The target was a tail fiber assembly protein from Pseudomonas: MSYAVCNDRYYQRAVSSKEDVAEGEYFSELPVEIISAPLTNDQILAAAIDKADQLLSLAAIRIAPLQDAVDLKKPDADTSLLNNWKQYRIDVSRVTTQSGFPSEIIWPVEPS

The starting design was a minibinder of 90 residues: SERRRELERLFAEADEEDKPEIKAYLEAYARRARERGIPEESSRDFADRVPDFFYFQAEIASEGLPPEEALEAYRAVMRRMLEVLKELAR

Modelled complex:
Amino acid sequence: MSYAVCNDRYYQRAVSSKEDVAEGEYFSELPVEIISAPLTNDQILAAAIDKADQLLSLAAIRIAPLQDAVDLKKPDADTSLLNNWKQYRIDVSRVTTQSGFPSEIIWPVEPS
Amino acid sequence: SERRRELERLFAEADEEDKPEIKAYLEAYARRARERGIPEESSRDFADRVPDFFYFQAEIASEGLPPEEALEAYRAVMRRMLEVLKELAR
Repeated sequence: MSYAVCNDRYYQRAVSSKEDVAEGEYFSELPVEIISAPLTNDQILAAAIDKADQLLSLAAIRIAPLQDAVDLKKPDADTSLLNNWKQYRIDVSRVTTQSGFPSEIIWPVEPS
Repeated sequence: SERRRELERLFAEADEEDKPEIKAYLEAYARRARERGIPEESSRDFADRVPDFFYFQAEIASEGLPPEEALEAYRAVMRRMLEVLKELAR
């Protein structure tokens, strides 16, 4: 079994002979390791946007009950944790200012 | 409040200044996406999401700042968006 291999190695197909190999492919008598295509710039940006939106949603979910406890003056209200989550939300909202955005983002660490 | 409305007006004026360039880059992106075989509905959805994300980030970055600093923070995020859109359009 011989193969026509895409020059980038994103795919290969079985062929009977070298004459079956198309432009942009090379002939191989053995299967080759296929690699994943690199992400495109729009895919990288979309992933960054999706993650930022997820983290902002998470922060909102965490902040709401903490804020309620502070507002109702509950004896176990944790103002420090509330402020840490508010700061986290701000830090997530500012990842666009990082020089590595969107390809190399330093995500803020979730409060504990 | 009257102060918040003034900032929103200044932001809108800044946005109007950027609109032609944003539109041009998004149209170039759409052309590139068709050339790469990306389904038109998917590329249009993505192109709509990018400005919305940056406008939201620009508003958050400006919150709680004095007016001059708020406008500068807003514009800094919008300039970043233009850089990103330019790269998408290539």

All the structures described here were computed, and every change in binding was a prediction, not a measurement.

The site lay across two helical stretches of the target and an adjoining loop. Its middle was largely nonpolar, formed by Leu45, Ile49, Ala52, Leu56, Thr96 and Phe101. Asp42, Asp50 and Asp53 made one border acidic, while Arg89, Ser93 and Arg94 lined another.

The binder laid its second helix across this surface. Its Phe46 and Val50 covered target Leu45, its Phe53 and Phe54 met over target Thr96, and its Arg49 paired with target Asp50. From the first helix, Tyr29 and Arg36 held target Asp42. From the third, Arg80 and Val84 reached target Phe101. Each step introduced mutations into the baseline, meaning the best design up to that point.

The first step was F53L+R80E. With these mutations, the binder was predicted to bind far less strongly, and it could not be placed reliably on the target. Binder Phe53 had rested against target Ile49, Ala52 and Thr96, while binder Arg80 had hydrogen-bonded to the target backbone at Thr96, Gln98, Ser99 and Phe101. Leucine offers less surface than a phenyl ring, and glutamate cannot donate hydrogen bonds to carbonyls, so either mutation could have been costly.

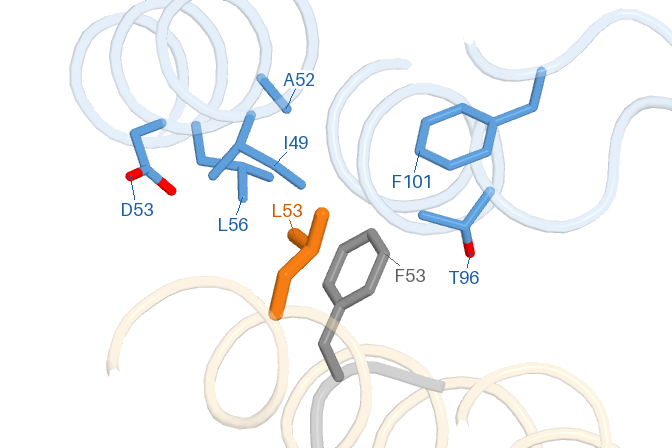
F53L is shown near target Ile49, Ala52, Thr96 and Phe101, with the old side chain in gray, the new one in orange and target residues in blue. Only one of the repeated predictions is pictured each time, with dashes for its possible hydrogen bonds; a bond that most other predictions lack is treated as absent in the text.

Relative to the baseline, F53Y+F54M was predicted to bind worse. Tyrosine kept the ring at binder position 53 but brought a hydroxyl toward a mostly nonpolar patch. Methionine replaced the ring that had lain against target Thr96 and Phe101 with a flexible chain. No dependable arrangement of the complex emerged, so poorer central packing was only an inference.

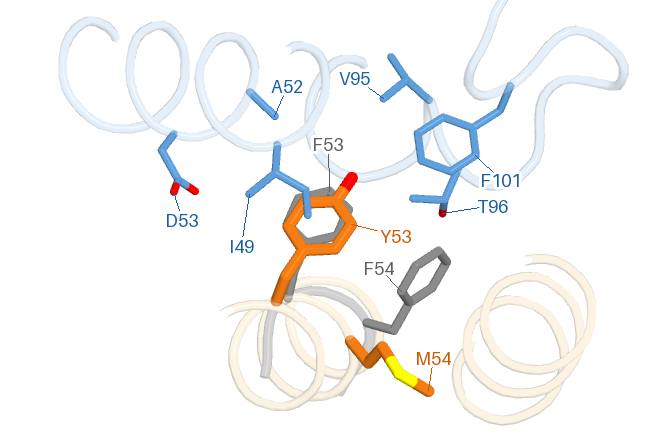
F53Y+F54M is shown with target Ile49, Ala52, Thr96 and Phe101.

Evaluation of Y29F+A61N placed its predicted binding below the baseline. Binder Asn61 formed a hydrogen bond to target Arg94, which alanine had only grazed. Binder Phe29 still lay against target Asp42 but lacked the hydroxyl that had bonded to it. Among other shifts, binder Gln57 gained a hydrogen bond to target Thr96, and binder Phe54 parted from target Phe101. The new contacts apparently did not repay the losses.

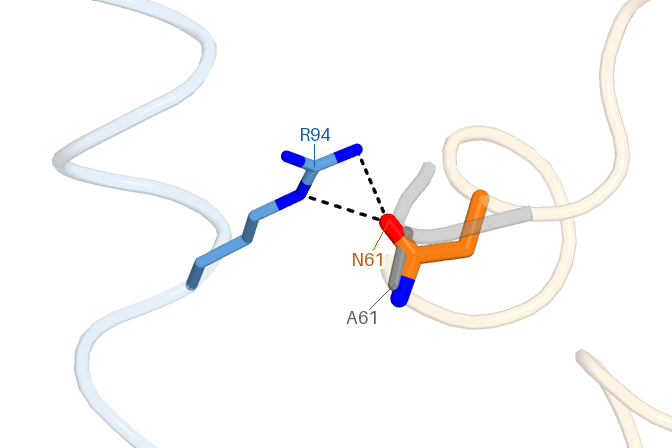
A61N is shown beside target Arg94.

In the model, Y29V+R49Y appeared to leave the binder much worse at binding, with no well-defined position on the target. Valine could not reproduce the hydrogen bond from binder Tyr29 to target Asp42, nor tyrosine the salt bridge from binder Arg49 to target Asp50. The pair may thus have loosened the hold on the acidic border.

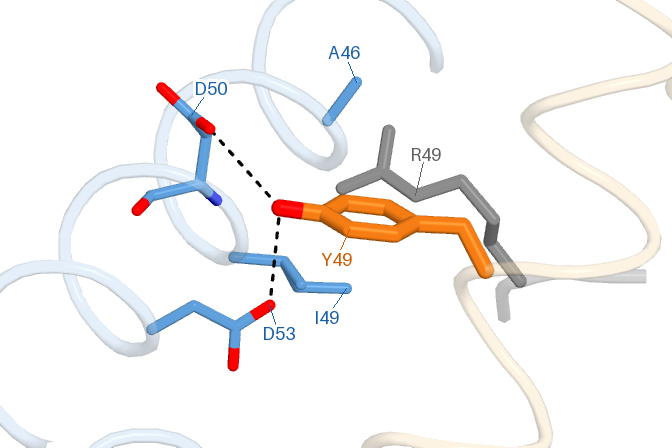
R49Y is shown with target Ala46, Ile49, Asp50 and Asp53.

Y29I+F54Y rendered the modelled binder far less sticky toward the target. Isoleucine again removed the ring and hydroxyl that had met target Asp42, and tyrosine added a polar group where binder Phe54 had touched target Thr96 and Phe101. Burying a hydroxyl without a partner is generally costly, but the complex was too uncertain to show whether that happened.

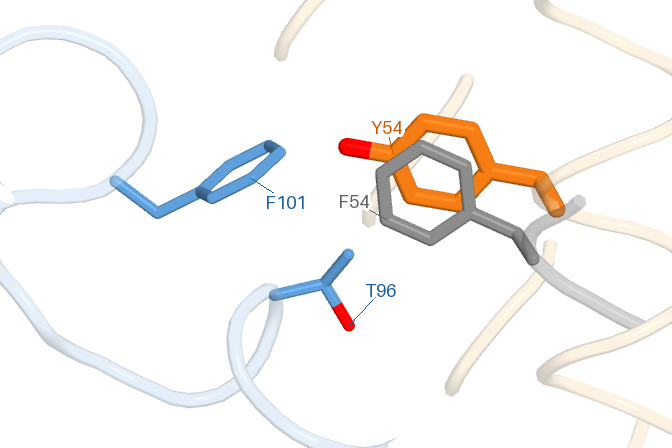
F54Y is shown next to target Thr96 and Phe101.

When mutated by F53K+Q57N, the binder was expected to bind much less strongly. Lysine put a charge where a ring had covered target Ile49 and Ala52, and asparagine shortened a side chain that had reached target Ser93 and Thr96. No reliable binding mode was found, which suggested that any attraction to nearby target Asp53 was insufficient compensation.

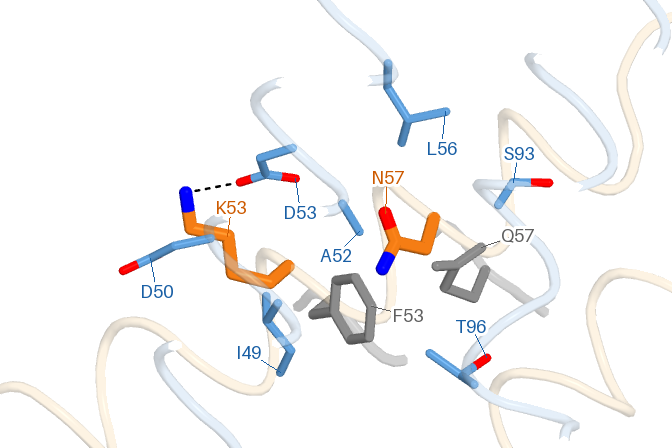
F53K+Q57N is shown among target Ile49, Ala52, Asp53, Ser93 and Thr96.

Compared with the baseline, F53L+V77Y was predicted to bind far worse, and its placement was unresolved. Binder Val77 had only brushed target Thr96, and a tyrosine there might have filled space or crowded it. Whichever it did, extra bulk on the third helix did not rescue a design lacking the ring of binder Phe53.

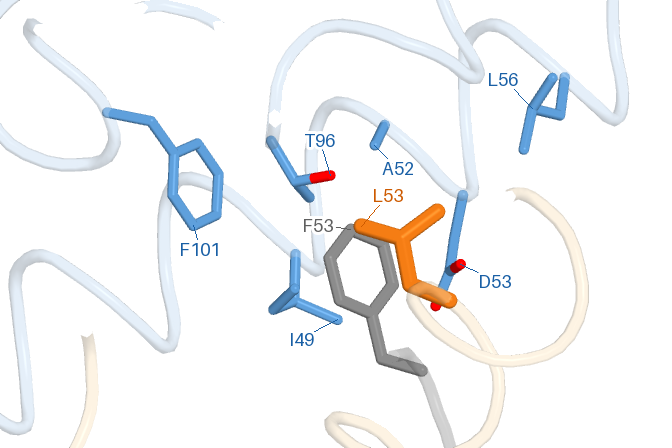
F53L is shown with target Ile49, Ala52, Leu56, Thr96 and Phe101.

The calculation put F53Q+R80G far below the baseline and yielded no trustworthy complex. Glutamine offered a polar amide to the target's nonpolar middle, and glycine removed the entire side chain that had engaged the target loop. Glycine also tends to destabilize helices, so several explanations remained open.

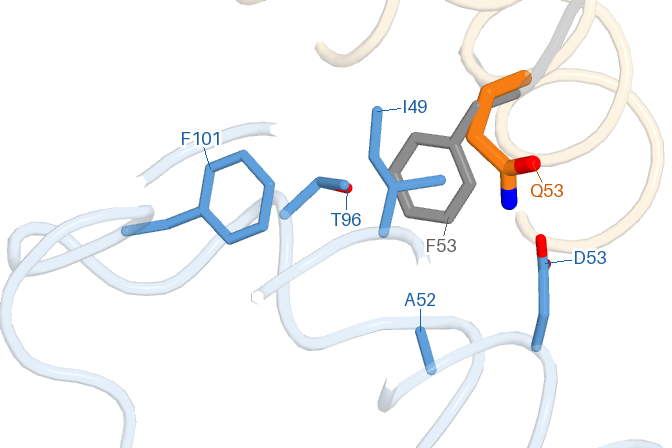
F53Q is shown near target Ile49, Ala52, Thr96 and Phe101, with the variant laid onto the earlier design's pose.

As modelled, R36K+L88F seemed to make the binder much poorer at binding, and its orientation was uncertain. Lysine kept the charge of binder Arg36 but had less reach toward target Asp42. Phenylalanine was bulkier than binder Leu88, which had sat against target Asn41 and Asp42. This end of the site may have depended on shape as well as on charge and hydrophobicity.

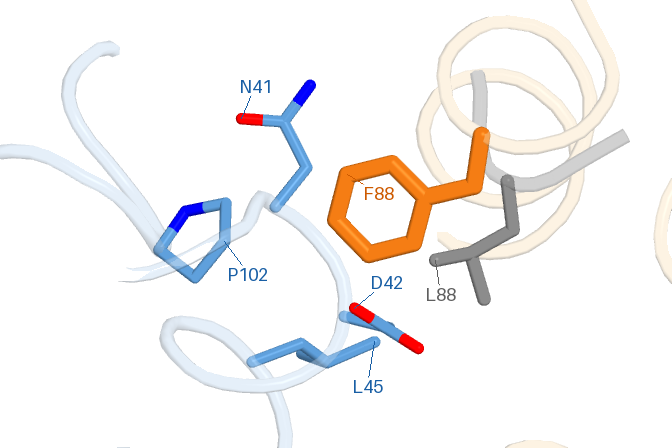
L88F is shown with target Asn41, Asp42, Leu45 and Pro102.

F46M+F56Y left the binder about as sticky as before in the prediction, and the mutations were not kept. Binder Met46 covered target Asp42, Leu45 and Ala46 just as phenylalanine had, and binder Tyr56 stayed against target Leu56. Although some neighboring contacts shifted, neither position seemed to require phenylalanine in particular.

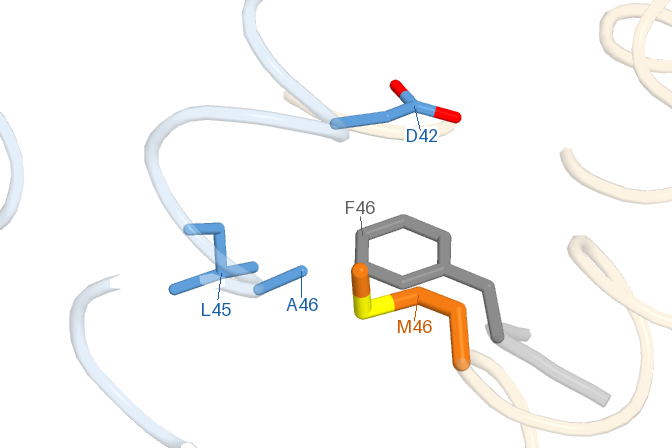
F46M is shown against target Asp42, Leu45 and Ala46.

With I38V+L88M, the binder was predicted to bind less strongly. Shortening binder Ile38, in a loop, removed a marginal contact with target Asp42. Binder Met88 also left Asp42, packing against target Asn41 and Pro102 and making a backbone hydrogen bond with Asn41. Binder Phe54 lost target Phe101 as well, and these losses may have outweighed the gains at the edge.

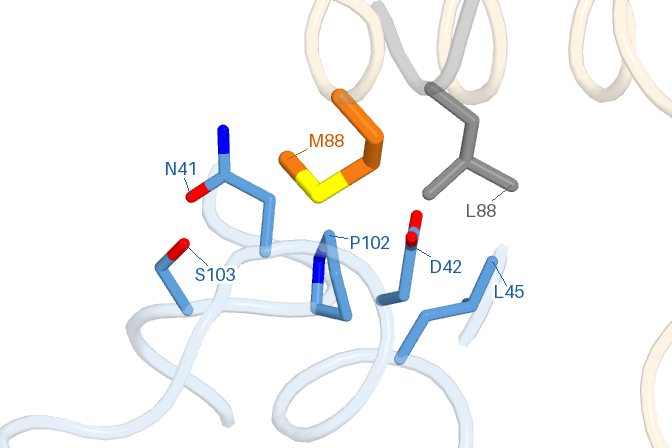
L88M is shown with target Asn41, Asp42, Leu45 and Pro102.

Relative to the baseline, Q57H+R80K was predicted to bind far better, and it became the new baseline. Binder Gln57 had simply rested on target Ser93 and Thr96. Histidine hydrogen-bonded to Ser93 and also packed against target Leu56, its compact polar ring bridging the two helical stretches. Binder Lys80 kept the packing on target Thr96 and Phe101, but of arginine's backbone hydrogen bonds it retained only that to target Gln98.

Elsewhere, binder Arg49 gained a salt bridge to target Asp53, binder Phe53 reached target Phe101, and binder Ile60 reached target Arg89. A closer fit along the second helix plausibly outweighed the bonds given up, though neither mutation could be credited alone.

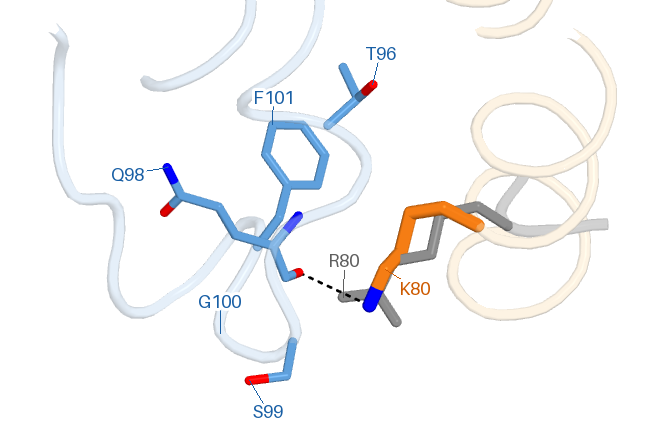
R80K is shown with target Thr96, Gln98, Ser99, Gly100 and Phe101.

Evaluation of Y29R+I60V placed its computed binding far below this new baseline. Binder Arg29 made a salt bridge to target Asp42 in place of tyrosine's hydrogen bond. However, binder Ile60 had spanned target Arg89, Ile90 and Ser93, and the smaller valine touched only Ser93. Hydrogen bonds from binder His57 to target Ser93 and from binder Ala61 to target Arg94 also disappeared, suggesting that this end of the helix had loosened.

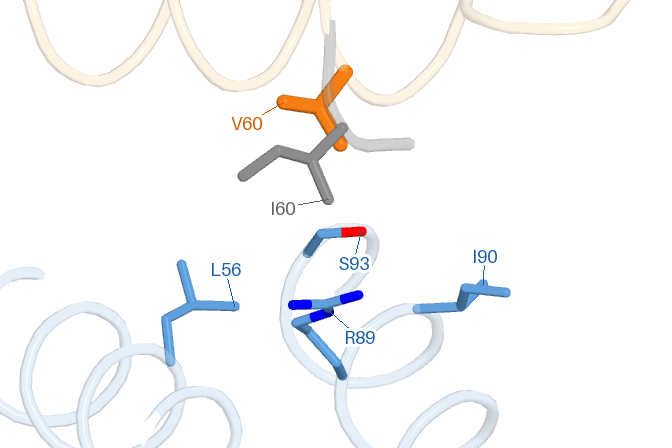
I60V is shown with target Leu56, Arg89, Ile90 and Ser93.

In the model, F54Y+E63Q appeared to leave the binder far worse at binding. Binder Tyr54 kept target Thr96 but lost Phe101. Binder Glu63, in the loop after the second helix, had formed a salt bridge with target Arg89 and leaned on Ile90, whereas neutral glutamine merely skimmed target Arg94. Binder Ile60 also withdrew from target Arg89 and Ile90, so both the middle and the basic border were probably affected.

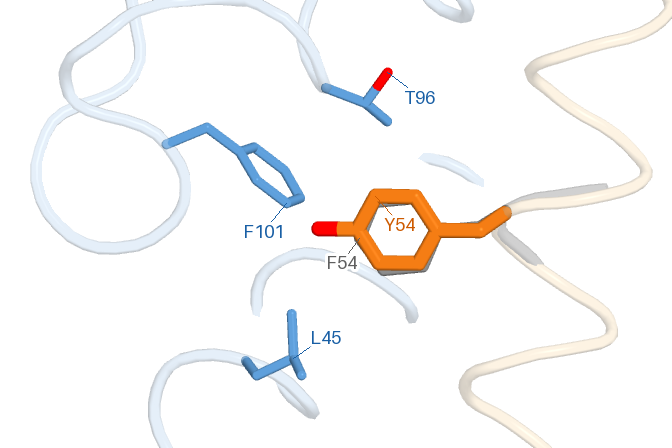
F54Y is shown near target Leu45, Thr96 and Phe101.

D45R+F56K rendered the binder stickier in the prediction, and both mutations were carried into the baseline. Binder Lys56 preserved phenylalanine's packing against target Leu56 and added a salt bridge to target Asp53. A hydrocarbon chain with a charged tip suited this boundary between nonpolar and acidic surface. Target Asp53 gave up binder Arg49 but gained packing from binder Phe53 and a hydrogen bond from binder His57.

Binder position 45 made no lasting target contact before or after. The contacts therefore pointed to Lys56, although reversing the charge at 45 could have helped at longer range.

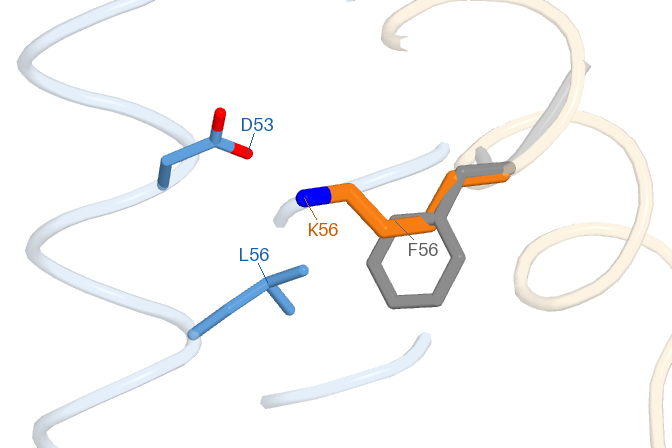
F56K is shown beside target Asp53 and Leu56.

When mutated by E6R+A30L, the binder was expected to bind about as strongly, and the baseline was retained. Both positions lay in the binder's first helix, and neither engaged the target consistently with its old or new side chain, which fitted the neutral result.

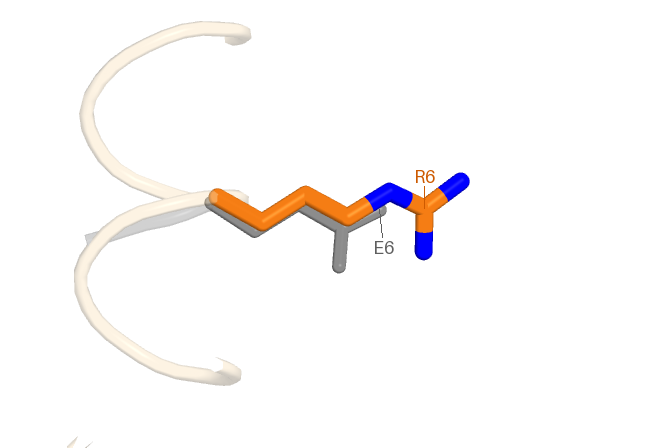
E6R is shown with no target residue close enough to be drawn.

Against the baseline, V50A+E59R was predicted to bind far worse. Binder Val50 had packed against target Leu45, while alanine hardly reached Leu45 or Ile49. Binder position 59 stayed out of regular contact. Binder Phe53 and His57 both lost target Asp53, and His57 moved its hydrogen bond from the side chain of target Ser93 to the backbone. A gap at position 50 may have reseated the helix, though the charge reversal could also have contributed.

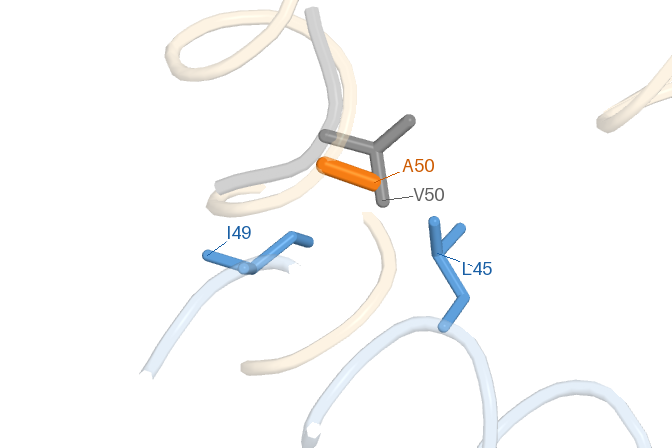
V50A is shown with target Leu45 and Ile49.

The calculation ranked F46Y+E63H far below the baseline. Binder Tyr46 gained a hydrogen bond to the backbone of target Asp42 but left target Leu45, a contact that methionine had earlier preserved. Binder His63 made a backbone hydrogen bond with target Arg94 at the expense of the salt bridge to Arg89 and the packing on Ile90. Binder His57 again lost its bonds to the side chains of target Asp53 and Ser93. The new hydrogen bonds seemed a poor exchange.

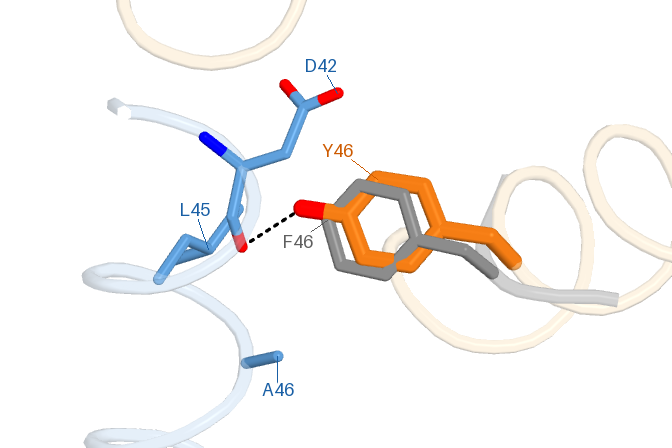
F46Y is shown with target Asp42, Leu45 and Ala46.

The best design overall carried D45R+F56K+Q57H+R80K and was predicted to bind far better than the start: SERRRELERLFAEADEEDKPEIKAYLEAYARRARERGIPEESSRRFADRVPDFFYKHAEIASEGLPPEEALEAYRAVMRKMLEVLKELAR

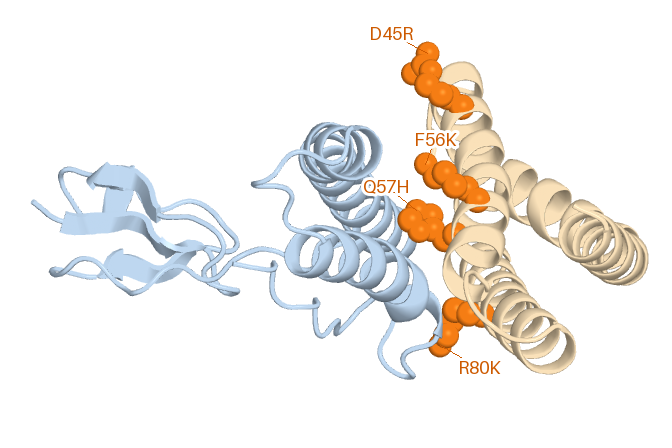
The whole final complex is shown with the target in pale blue, the binder in pale orange and the side chains that differ from the start as orange spheres.

Because the mutations came in pairs, the needs of single positions remained inferences. The predictions favored a nonpolar middle, with binder Phe53 and Phe54 over target Ile49, Ala52, Thr96 and Phe101, and binder Val50, Val84 and a phenylalanine or methionine at 46 around target Leu45. At the acidic border they favored binder Tyr29, Arg36 and Leu88 around target Asp42, binder Arg49 opposite target Asp50, and binder Lys56 opposite target Asp53. Toward the basic border they favored the full bulk of binder Ile60 and the negative charge of binder Glu63 beside target Arg89 and Ile90.

Histidine at binder position 57 linked the two borders, and every design that lost its bond to the side chain of target Ser93 ranked much lower. The target loop was best served by a long, positive side chain at binder position 80, with lysine preferred in company with His57. The changes to avoid, on these predictions, were shrinking the central side chains or making them polar, removing charged partners from the borders, and trading established packing for an extra hydrogen bond at the edge.